Antibody variants against bacterial 5-carboxymethyl-2-hydroxymuconate isomerase

The target is bacterial 5-carboxymethyl-2-hydroxymuconate isomerase: MPHCIIEHSDDLDDQQLINAVFEGTLASGLFEEHDIKTRSQAFIHYQSARSRQSFVHVSAKLLDGRTLQQRAKLSQAILAQLQQLHLSAVSLTVEVLEIETASYAKVVLG

The starting antibody Fv, numbered sequentially along each chain, is: VH: QVQLVQSGAEVKKPGASVKVSCKASGYGFTSRVMHWVRQAPGQGLEWMGYIGPYSGRTKYNEKFKGKATMTSDTSASTAYMELSSLRSDDTAVYYCARRRLGILGFPYWGQGTTVTVSS VL: DIVMTQSPSTLSASVGDRVTITCKASQSIFTWLAWYQQKPGKAPKLLISDANTLLSGVPSRFSGSGSGTEFTLTISSLQPDDFATYFCQQNLVLPPTFGQGTKLEIK

Structure prediction before any mutation:
Amino acid sequence: MPHCIIEHSDDLDDQQLINAVFEGTLASGLFEEHDIKTRSQAFIHYQSARSRQSFVHVSAKLLDGRTLQQRAKLSQAILAQLQQLHLSAVSLTVEVLEIETASYAKVVLG
Amino acid sequence: QVQLVQSGAEVKKPGASVKVSCKASGYGFTSRVMHWVRQAPGQGLEWMGYIGPYSGRTKYNEKFKGKATMTSDTSASTAYMELSSLRSDDTAVYYCARRRLGILGFPYWGQGTTVTVSS
Amino acid sequence: DIVMTQSPSTLSASVGDRVTITCKASQSIFTWLAWYQQKPGKAPKLLISDANTLLSGVPSRFSGSGSGTEFTLTISSLQPDDFATYFCQQNLVLPPTFGQGTKLEIK
């Protein structure tokens, strides 16, 4: 079920980021491969600490019920894979957001 | 019960290829990635890569890119690993292995397939 | 690649001894460490996940500790069945590398 949404500066390769975040989410050991949904959005209009400092911010959304330790493992795994890209002069951040299970709806159409 | 049953031992000449199989049972084959690990005689364990049988996605240890090719046949619940251009230092036991949700490392292993490369 | 270094390479001990095997990572892996036992001719058996969590069916004499870069596997009172080779493995980044192994032999 996790939805991993990548927001980043437009100077970065979106497929490279998508691949890294997918791998980190899989490595967390919390999800099956086919349940992981990863997508990106590039921003051309932004300001950071140095005006145009590159950034990556990941919002990993998952159903509630996971422990703080499990959520921390998810953000650790995603950040570790992003660091493996060896990007320079970039801010990397990951947050884990809980979705209320009781109000979540899903269907997969063939 | 999860079971991973591998193909039998192989003896090959240098330059040949070999295809090792790993038949899975006791779980939905496409629900988990399948990992491959090798162990050369007197050496430790080396992770070779994985295949996601649902997507066909593969990830290889850089050391084995071009040497190993991982595939799967979902109708047979079987993962394959092919080694090409065999050399004597490819002599090893090759394992398939699988993770379980919430567990780090591999709680499930095949019995191993011994590949011997000799002239 | 994260290098995992085990010590000692070989350990001789007697039944009833307390033994400790160490594993050092070349960079922090938080608690992303697994321990395996392997006997000759057999596949590795996962003993401990996440540095200190015993798998079901693993005897309580086994324990794991550590975080960051240094980890230990302890057997509190060695039994005849425990003579084997032990491996650590980091699982934080690909490739998930193994230590070189520690062979535990009867003294």
């Amino acid at each position: 079920m996790p939805h991993c949404i990548i927001e980043h500066s437009d100077d970065l390769d979106d497929q490279q980021l998508i691949n890294a975040v997918f791998e980190g989410t899989l490595a967390s050991g919390l999800f099956e491969e086919h349940d992981i949904k990863t997508r990106s959005q590039a921003f051309i209009h932004y300001q950071s600490a140095r005006s145009r400092q590159s950034f990556v911010h990941v919002s990993a959304k998952l159903l509630d019920g996971r422990t703080l330790q499990q959520r921390a493992k998810l953000s650790q795994a995603i950040l570790a894979q992003l660091q493996q890209l060896h990007l320079s002069a970039v801010s990397l951040t990951v947050e884990v957001l809980e979705i209320e299970t009781a109000s979540y709806a899903k269907v997969v159409l063939g | 019960q999860v079971q991973l049953v591998q193909s039998g031992a192989e003896v090959k000449k240098p330059g040949a290829s070999v295809k090792v199989s790993c038949k899975a049972s006791g779980y939905g084959f496409t629900s988990r990635v399948m990992h491959w690990v090798r162990q050369a005689p007197g050496q430790g364990l080396e992770w070779m890569g994985y295949i996601g049988p649902y997507s066909g996605r593969t990830k290889y240890n850089e050391k084995f890119k071009g040497k190993a090719t991982m595939t799967s046949d979902t109708s047979a619940s079987t993962a394959y690993m092919e080694l090409s251009s065999l050399r004597s230092d490819d002599t090893a036991v090759y394992y398939c292995a699988r993770r379980r949700l919430g567990i780090l490392g591999f709680p499930y292993w095949g019995q191993g397939t011994t590949v011997t490369v000799s002239s | 690649d994260i290098v995992m270094t085990q010590s000692p390479s070989t350990l001789s001990a007697s039944v009833g001894d307390r033994v400790t095997i160490t594993c050092k990572a070349s960079q922090s892996i938080f608690t992303w460490l697994a321990w395996y036992q392997q006997k000759p001719g057999k596949a590795p058996k996962l003993l401990i996940s996440d540095a200190n969590t015993l798998l079901s069916g693993v005897p309580s004499r086994f324990s794991g500790s550590g975080s960051g870069t240094e980890f230990t596997l302890t057997i509190s009172s060695l039994q005849p069945d425990d003579f084997a080779t032990y491996f650590c493995q980091q699982n934080l980044v690909l490739p998930p590398t193994f230590g070189q192994g520690t062979k535990l032999e009867i003294k």

All structures and binding effects described here are computed predictions, and none has been measured in an experiment.

The first variant, heavy-chain Tyr54Thr/light-chain Asp50Glu, is predicted to bind worse than the starting design. Originally, Tyr54 rests against target His34, and Asp50 forms a salt bridge, a pairing of opposite charges, with target Lys73. The variant cannot be placed reliably on the target, so its contacts are unknown. Threonine may be too short to replace the ring, or glutamate too long to hold the charge in place. The starting design remains the current lead.

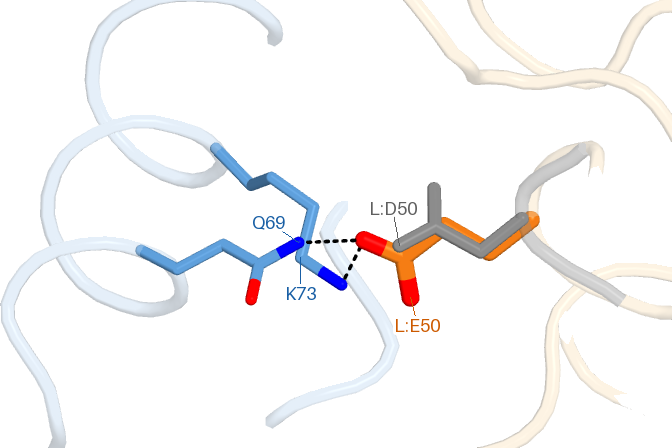
Light-chain Asp50Glu is shown near target Gln69 and Lys73, with the old side chain gray, the new one orange and target residues blue. Dashes in these pictures mark polar contacts in a single prediction; the description keeps to bonds found in a majority of the models.

Predicted affinity with light-chain Leu94Ile is about the same. Leucine lies against target Glu23, whereas isoleucine makes a backbone hydrogen bond to target Gln84, and neighbouring light-chain Val93 loses touch with target Ala80. The gain and losses may cancel, and the change is not kept.

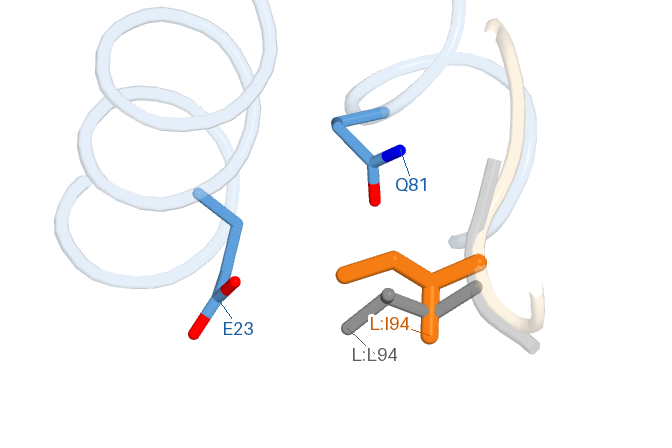
Light-chain Leu94Ile is shown with target Glu23 and Gln81.

For heavy-chain Ser31Asp/light-chain Phe30Tyr, modelled binding is essentially unaffected. Ser31 only grazes target Glu32, and aspartate brings a second negative charge close to it. Light-chain position 30 meets target Gln76 with either ring. Any repulsion may be softened by surrounding water, and the current lead stands.

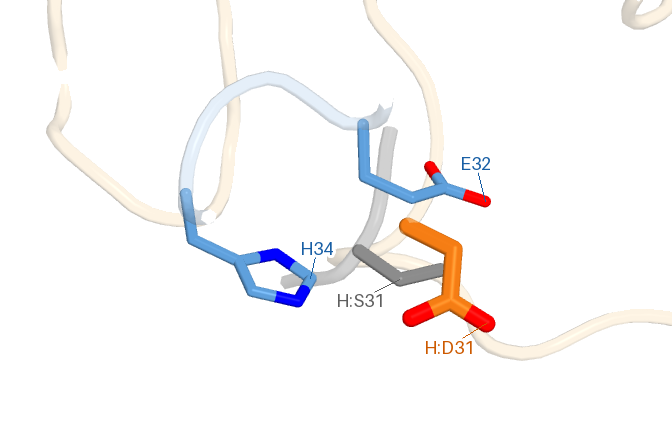
Heavy-chain Ser31Asp is shown with target Glu32 and His34.

With light-chain Asp50Trp in place, the antibody is expected to bind far worse. The small acid that pairs with target Lys73 becomes a bulky, neutral ring system, and no dependable binding arrangement emerges. Loss of the salt bridge, perhaps with crowding, is the likely cause. Asp50 stays.

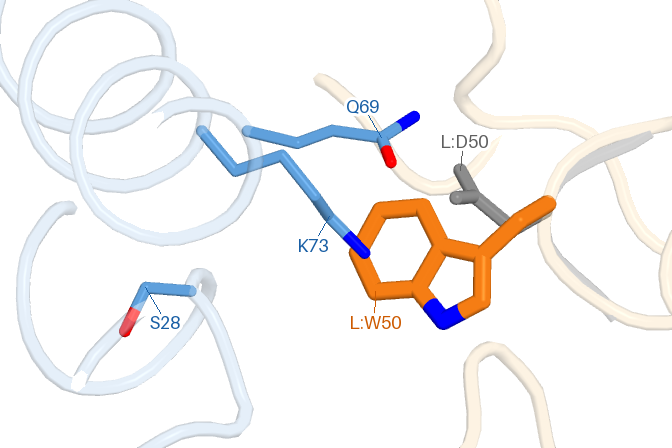
Light-chain Asp50Trp is overlaid on the earlier design's pose, with target Ser28, Gln69 and Lys73.

Computed affinity with heavy-chain Tyr50Arg is severely compromised. Tyrosine hydrogen bonds to target Glu23 and lies against both Glu23 and Leu26, while the arginine variant has no convincing fit. A positive charge near a glutamate looks attractive, but a flexible arginine probably cannot reproduce a flat ring with a precisely held hydroxyl. The change is dropped.

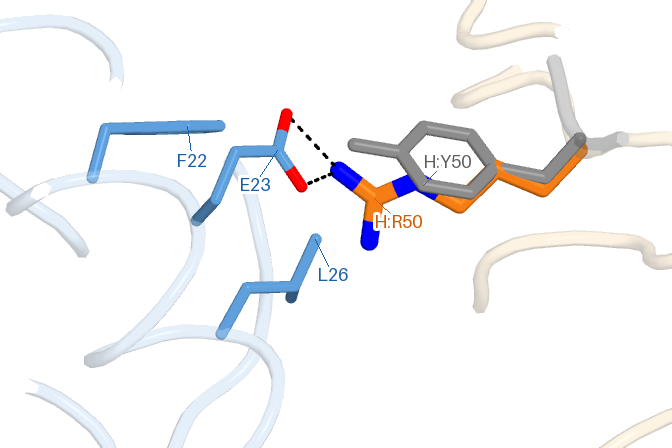
Heavy-chain Tyr50Arg is shown with target Phe22, Glu23 and Leu26.

With heavy-chain Arg99Val, predicted binding suffers greatly. From the third heavy-chain binding loop, arginine donates a hydrogen bond to the backbone of target Ala27. Valine's short hydrocarbon side chain cannot make that bond, which may be why the modelled complex becomes uncertain. Arg99 is retained.

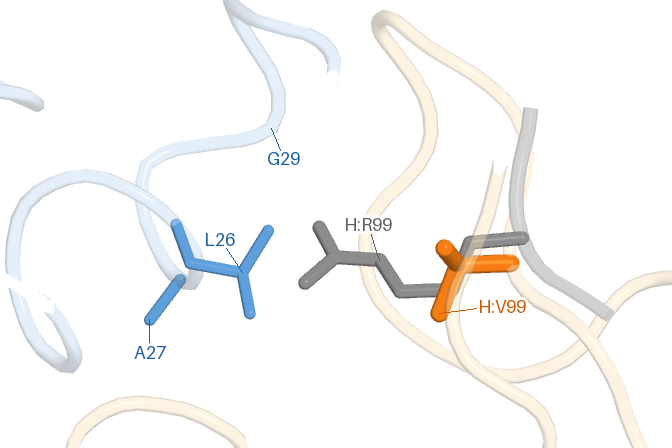
Heavy-chain Arg99Val is shown with target Leu26, Ala27 and Gly29.

Carrying light-chain Trp32Phe, the antibody is predicted to bind better. Tryptophan, in the first light-chain loop, touches target Ala27, Ser28, Lys73 and Ala77 and hydrogen bonds to Gln76. Phenylalanine keeps only the contacts with Lys73 and Ala77, so the contacts alone do not explain the gain. The smaller ring may sit more comfortably against this helix. This variant becomes the current lead.

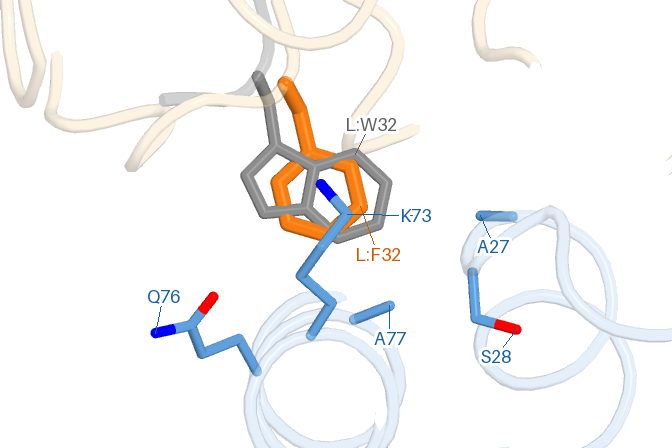
Light-chain Trp32Phe is shown with target Ala27, Ser28, Lys73, Gln76 and Ala77.

Expected affinity with light-chain Phe30Tyr alone is essentially unaltered. Both rings lean on target Gln76, and the added hydroxyl finds no new partner, which suggests that the ring itself supplies the useful contact. The current lead keeps phenylalanine.

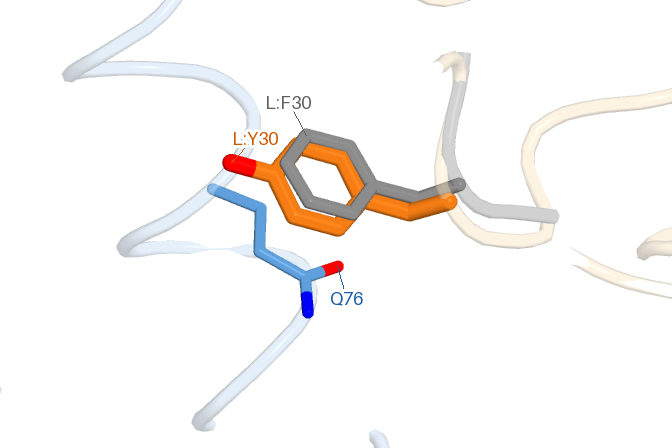
Light-chain Phe30Tyr is shown with target Gln76.

For heavy-chain Arg57His together with light-chain Phe32Asn/Val93Pro, modelled binding falls sharply. In the current lead, Arg57 lies against target Phe22 and pairs with Glu23, Phe32 covers target Lys73 and Ala77, and Val93 meets target Ala80 and Gln84. No trustworthy complex is found for the variant. Histidine is shorter and mostly neutral, asparagine lacks a ring, and proline constrains the backbone, so any of them could be responsible. None is kept.

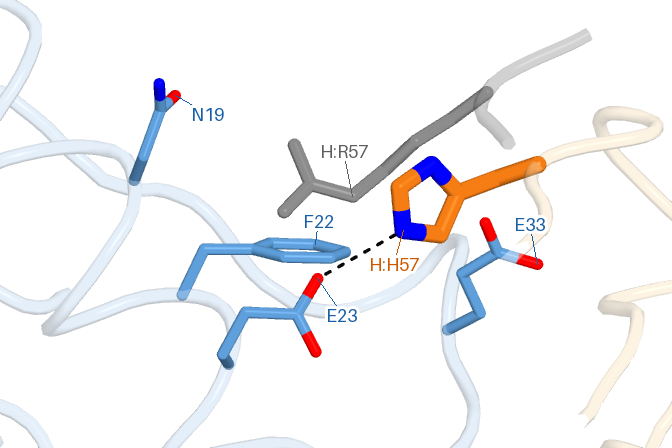
Heavy-chain Arg57His is shown with target Asn19, Phe22, Glu23 and Glu33.

With light-chain Phe30Gln in place, the antibody is expected to bind worse. Glutamine still reaches target Gln76, so the difference probably lies in the quality of the contact: a flexible polar chain offers less flat surface than an aromatic ring. The current lead is unchanged.

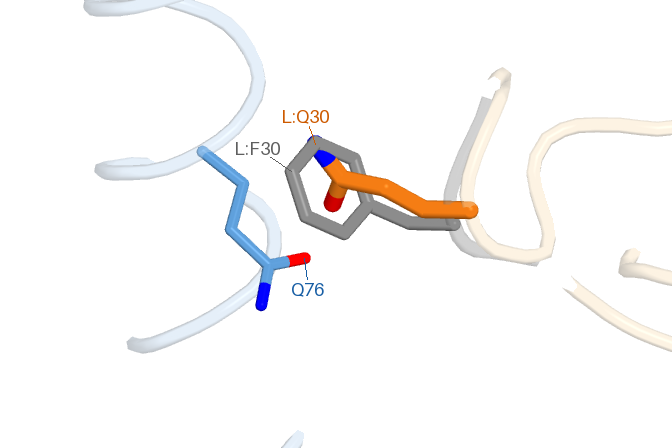
Light-chain Phe30Gln is shown with target Gln76.

Predicted affinity for heavy-chain Ser55Thr with light-chain Phe32His/Asp50Gly is far lower. Beforehand, Ser55 hydrogen bonds to target Glu33, while Phe32 and Asp50 both engage target Lys73. Afterwards, the antibody's position is unresolved. Glycine cannot form a salt bridge and histidine is more polar than phenylalanine, so a weaker hold on Lys73 is plausible, though threonine may contribute too. All three are discarded.

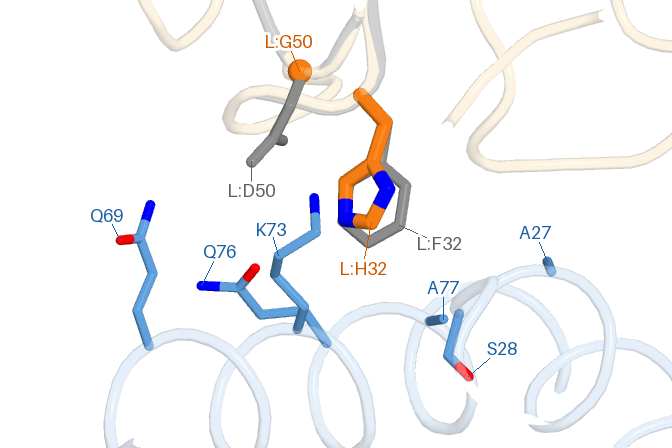
Light-chain Phe32His/Asp50Gly is overlaid on the earlier design's pose, with target Ala27, Ser28, Gln69, Lys73, Gln76 and Ala77.

With heavy-chain Tyr50Phe/light-chain Thr31Ser, computed binding suffers. Lacking the hydroxyl, Phe50 loses the hydrogen bond to target Glu23 and only brushes Glu23 and Leu26. Ser31 gives up threonine's faint contact with target Lys73. Elsewhere, target Glu33 trades its hydrogen bond with heavy-chain Ser55 for a salt bridge with heavy-chain Arg57, light-chain Phe32 reaches target Gln76, and light-chain Leu94 leaves Glu23. The missing hydroxyl is a reasonable suspect, but it is not tested alone. Neither change is kept.

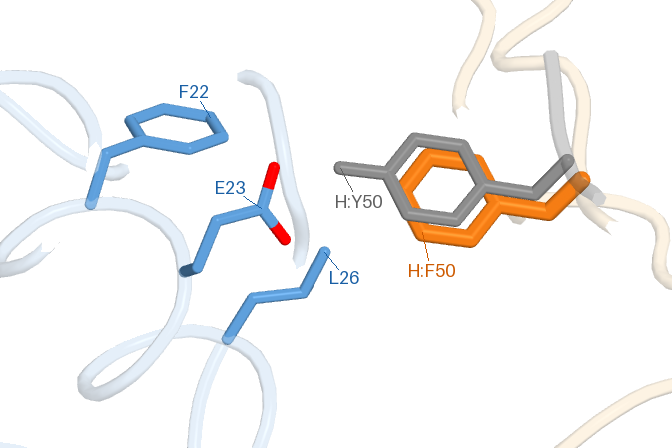
Heavy-chain Tyr50Phe is shown with target Phe22, Glu23 and Leu26.

Carrying heavy-chain Arg57Leu/Leu104His, the antibody is predicted to bind far worse. Leucine cannot replace the salt bridge from Arg57 to target Glu23, and histidine puts a polar ring where Leu104 skims target Ala27, Ser28, Gly29 and Lys73. The resulting complex is too uncertain to read. Both variants that replace Arg57 fare badly, which suggests that it matters, although each carries other changes. The current lead stands.

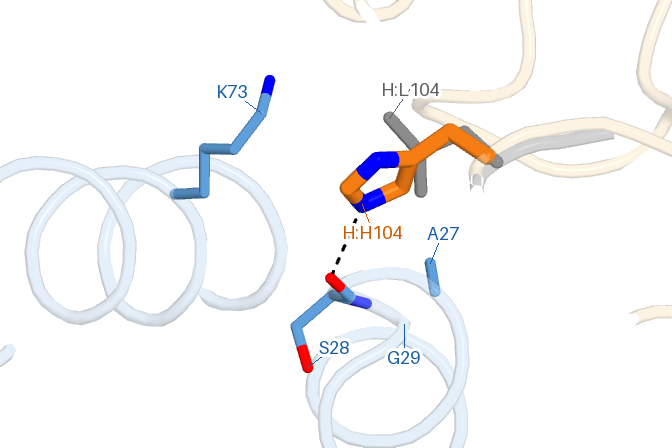
Heavy-chain Leu104His is shown with target Ala27, Ser28, Gly29 and Lys73.

Modelled affinity with heavy-chain Gly52Ser/Gly102Glu/Pro107Leu is improved. Gly52 scarcely reaches target Glu33, but serine hydrogen bonds to it. Glu102 preserves glycine's backbone hydrogen bond with target Gly29 and adds a salt bridge to target Arg66. Position 107 has no lasting target contact as either proline or leucine.

The surroundings shift as well. Light-chain Phe32 gains contact with target Gln76, and light-chain Leu94 a backbone hydrogen bond to target Gln84, while heavy-chain Val33 and Tyr50 lose their contacts with target Glu33 and Leu26, respectively. Replacing glycines with side chains that complement nearby charges plausibly helps, but the credit cannot be divided. All three changes enter the current lead.

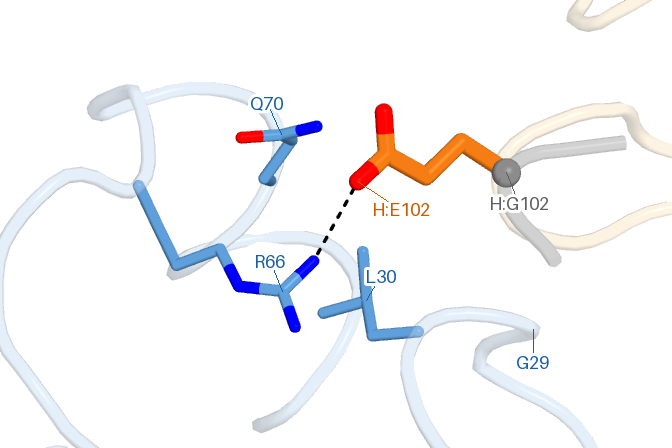
Heavy-chain Gly102Glu is shown with target Gly29, Leu30, Arg66 and Gln70.

For heavy-chain Tyr54Phe, predicted binding is about the same. Tyrosine touches target Glu33 and His34, and phenylalanine keeps only His34. The hydroxyl seems dispensable here as long as a ring remains. The current lead retains tyrosine.

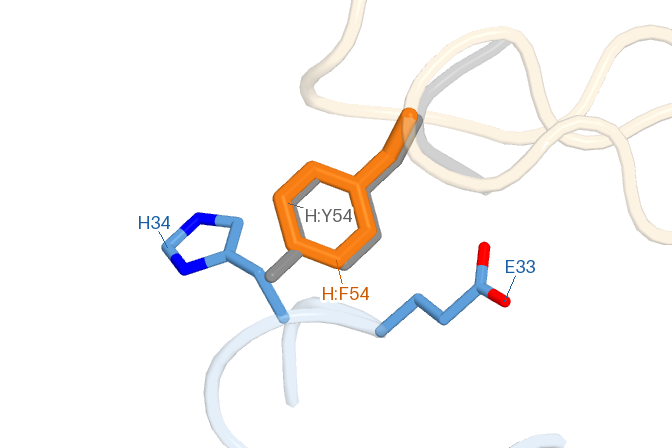
Heavy-chain Tyr54Phe is shown with target Glu33 and His34.

With heavy-chain Ser52Asp/Leu101Met and light-chain Phe30Tyr in place, the antibody is expected to bind worse. Asp52 presses a negative charge against target Glu33, where serine offered a hydrogen bond. Position 101 shifts from target Phe31 to Glu32, and Tyr30 stays on target Gln76. Heavy-chain Ser55 also loses its bond to Glu33, and heavy-chain Tyr50 and light-chain Leu94 no longer nestle against target Glu23. New contacts from light-chain Asp50 to target Gln69 and light-chain Leu92 to target Ala77 apparently do not compensate. Charge repulsion is a plausible cause, though methionine may share the blame, and the variant is set aside.

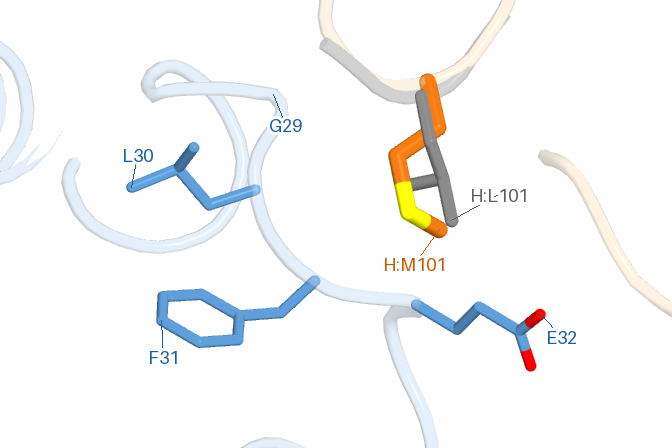
Heavy-chain Leu101Met is shown with target Gly29, Leu30, Phe31 and Glu32.

Computed affinity with heavy-chain Arg100Glu/light-chain Phe30Tyr is improved. Position 100 makes no persistent target contact before or after, and light-chain position 30 still rests on target Gln76, so the contacts do not explain the result. Phe30Tyr alone was neutral on an earlier lead, which hints that the charge reversal acts through loop shape or longer-range electrostatics, but Arg100Glu is not tested separately. Both changes join the current lead.

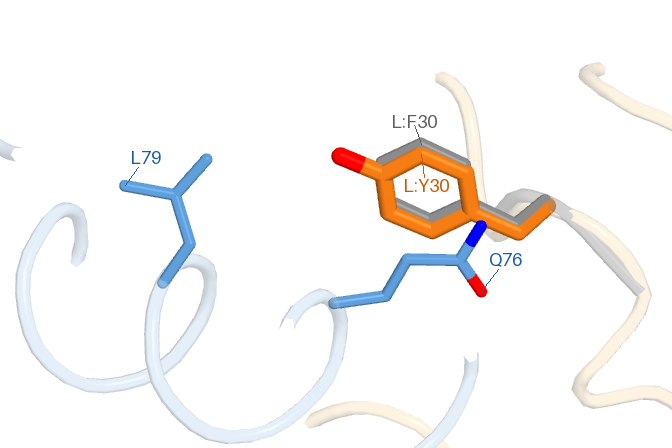
Light-chain Phe30Tyr is shown with target Gln76 and Leu79.

For heavy-chain Ser31Asp alone, predicted binding is essentially unaffected. Where serine hardly meets target Glu32, aspartate lies against it despite their like charges, and light-chain Thr31 gains a hydrogen bond to target Lys73. The added contacts may offset the repulsion. The change is not kept.

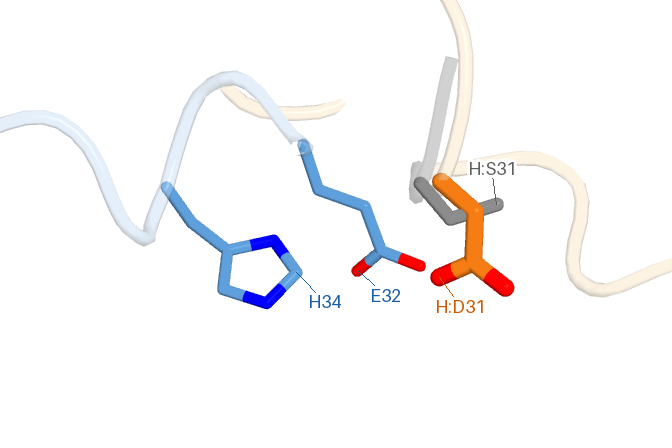
Heavy-chain Ser31Asp is shown beside target Glu32 and His34.

The best design overall carries heavy-chain Gly52Ser/Arg100Glu/Gly102Glu/Pro107Leu and light-chain Phe30Tyr/Trp32Phe. It is predicted to bind far better than the starting design, with a confidently modelled interface. Its sequence is: VH: QVQLVQSGAEVKKPGASVKVSCKASGYGFTSRVMHWVRQAPGQGLEWMGYISPYSGRTKYNEKFKGKATMTSDTSASTAYMELSSLRSDDTAVYYCARRELEILGFLYWGQGTTVTVSS VL: DIVMTQSPSTLSASVGDRVTITCKASQSIYTFLAWYQQKPGKAPKLLISDANTLLSGVPSRFSGSGSGTEFTLTISSLQPDDFATYFCQQNLVLPPTFGQGTKLEIK

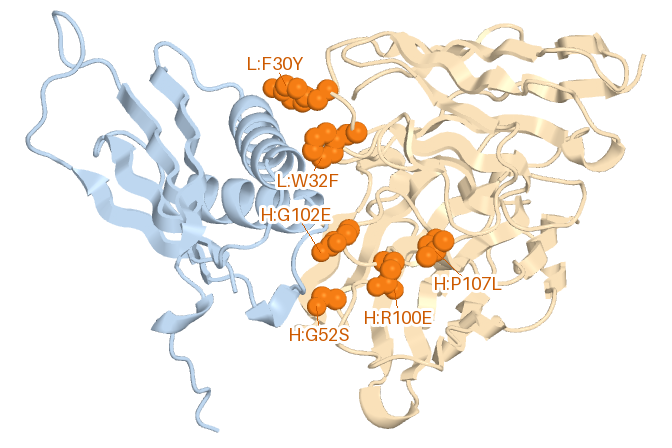
The whole final complex is shown with the target pale blue, the antibody pale orange and the side chains that differ from the start as orange spheres.

Against the target's acidic stretch of Glu23, Glu32 and Glu33, the predictions favor positive charges and hydrogen-bond donors. Heavy-chain Arg32 pairs with Glu32, heavy-chain Arg57 with Glu23 and Glu33, and heavy-chain Ser52 and Ser55 offer small hydroxyl groups to Glu33. Shape appears to matter too, since Glu23 is better served by tyrosine than by arginine at heavy-chain position 50. Nearby, the favored design uses heavy-chain Arg99 to reach the backbone of target Ala27, an aromatic ring at heavy-chain position 54 against target His34, and heavy-chain Leu101 against target Phe31.

The target's basic residues are met by acids, with light-chain Asp50 at Lys73 and heavy-chain Glu102 at Arg66, although the latter's own contribution is not isolated. Along the target helix from Lys73 to Gln84, the predictions favor phenylalanine over tryptophan at light-chain position 32 and either phenylalanine or tyrosine at light-chain position 30, with aliphatic residues retained at light-chain positions 92 to 94.

The clearest predicted penalties come from tryptophan in place of light-chain Asp50, arginine in place of heavy-chain Tyr50, valine in place of heavy-chain Arg99 and, less severely, glutamine at light-chain position 30. Combined variants argue more tentatively against replacing heavy-chain Arg57, removing the hydroxyl of heavy-chain Tyr50, or setting an acid at heavy-chain position 52 beside target Glu33.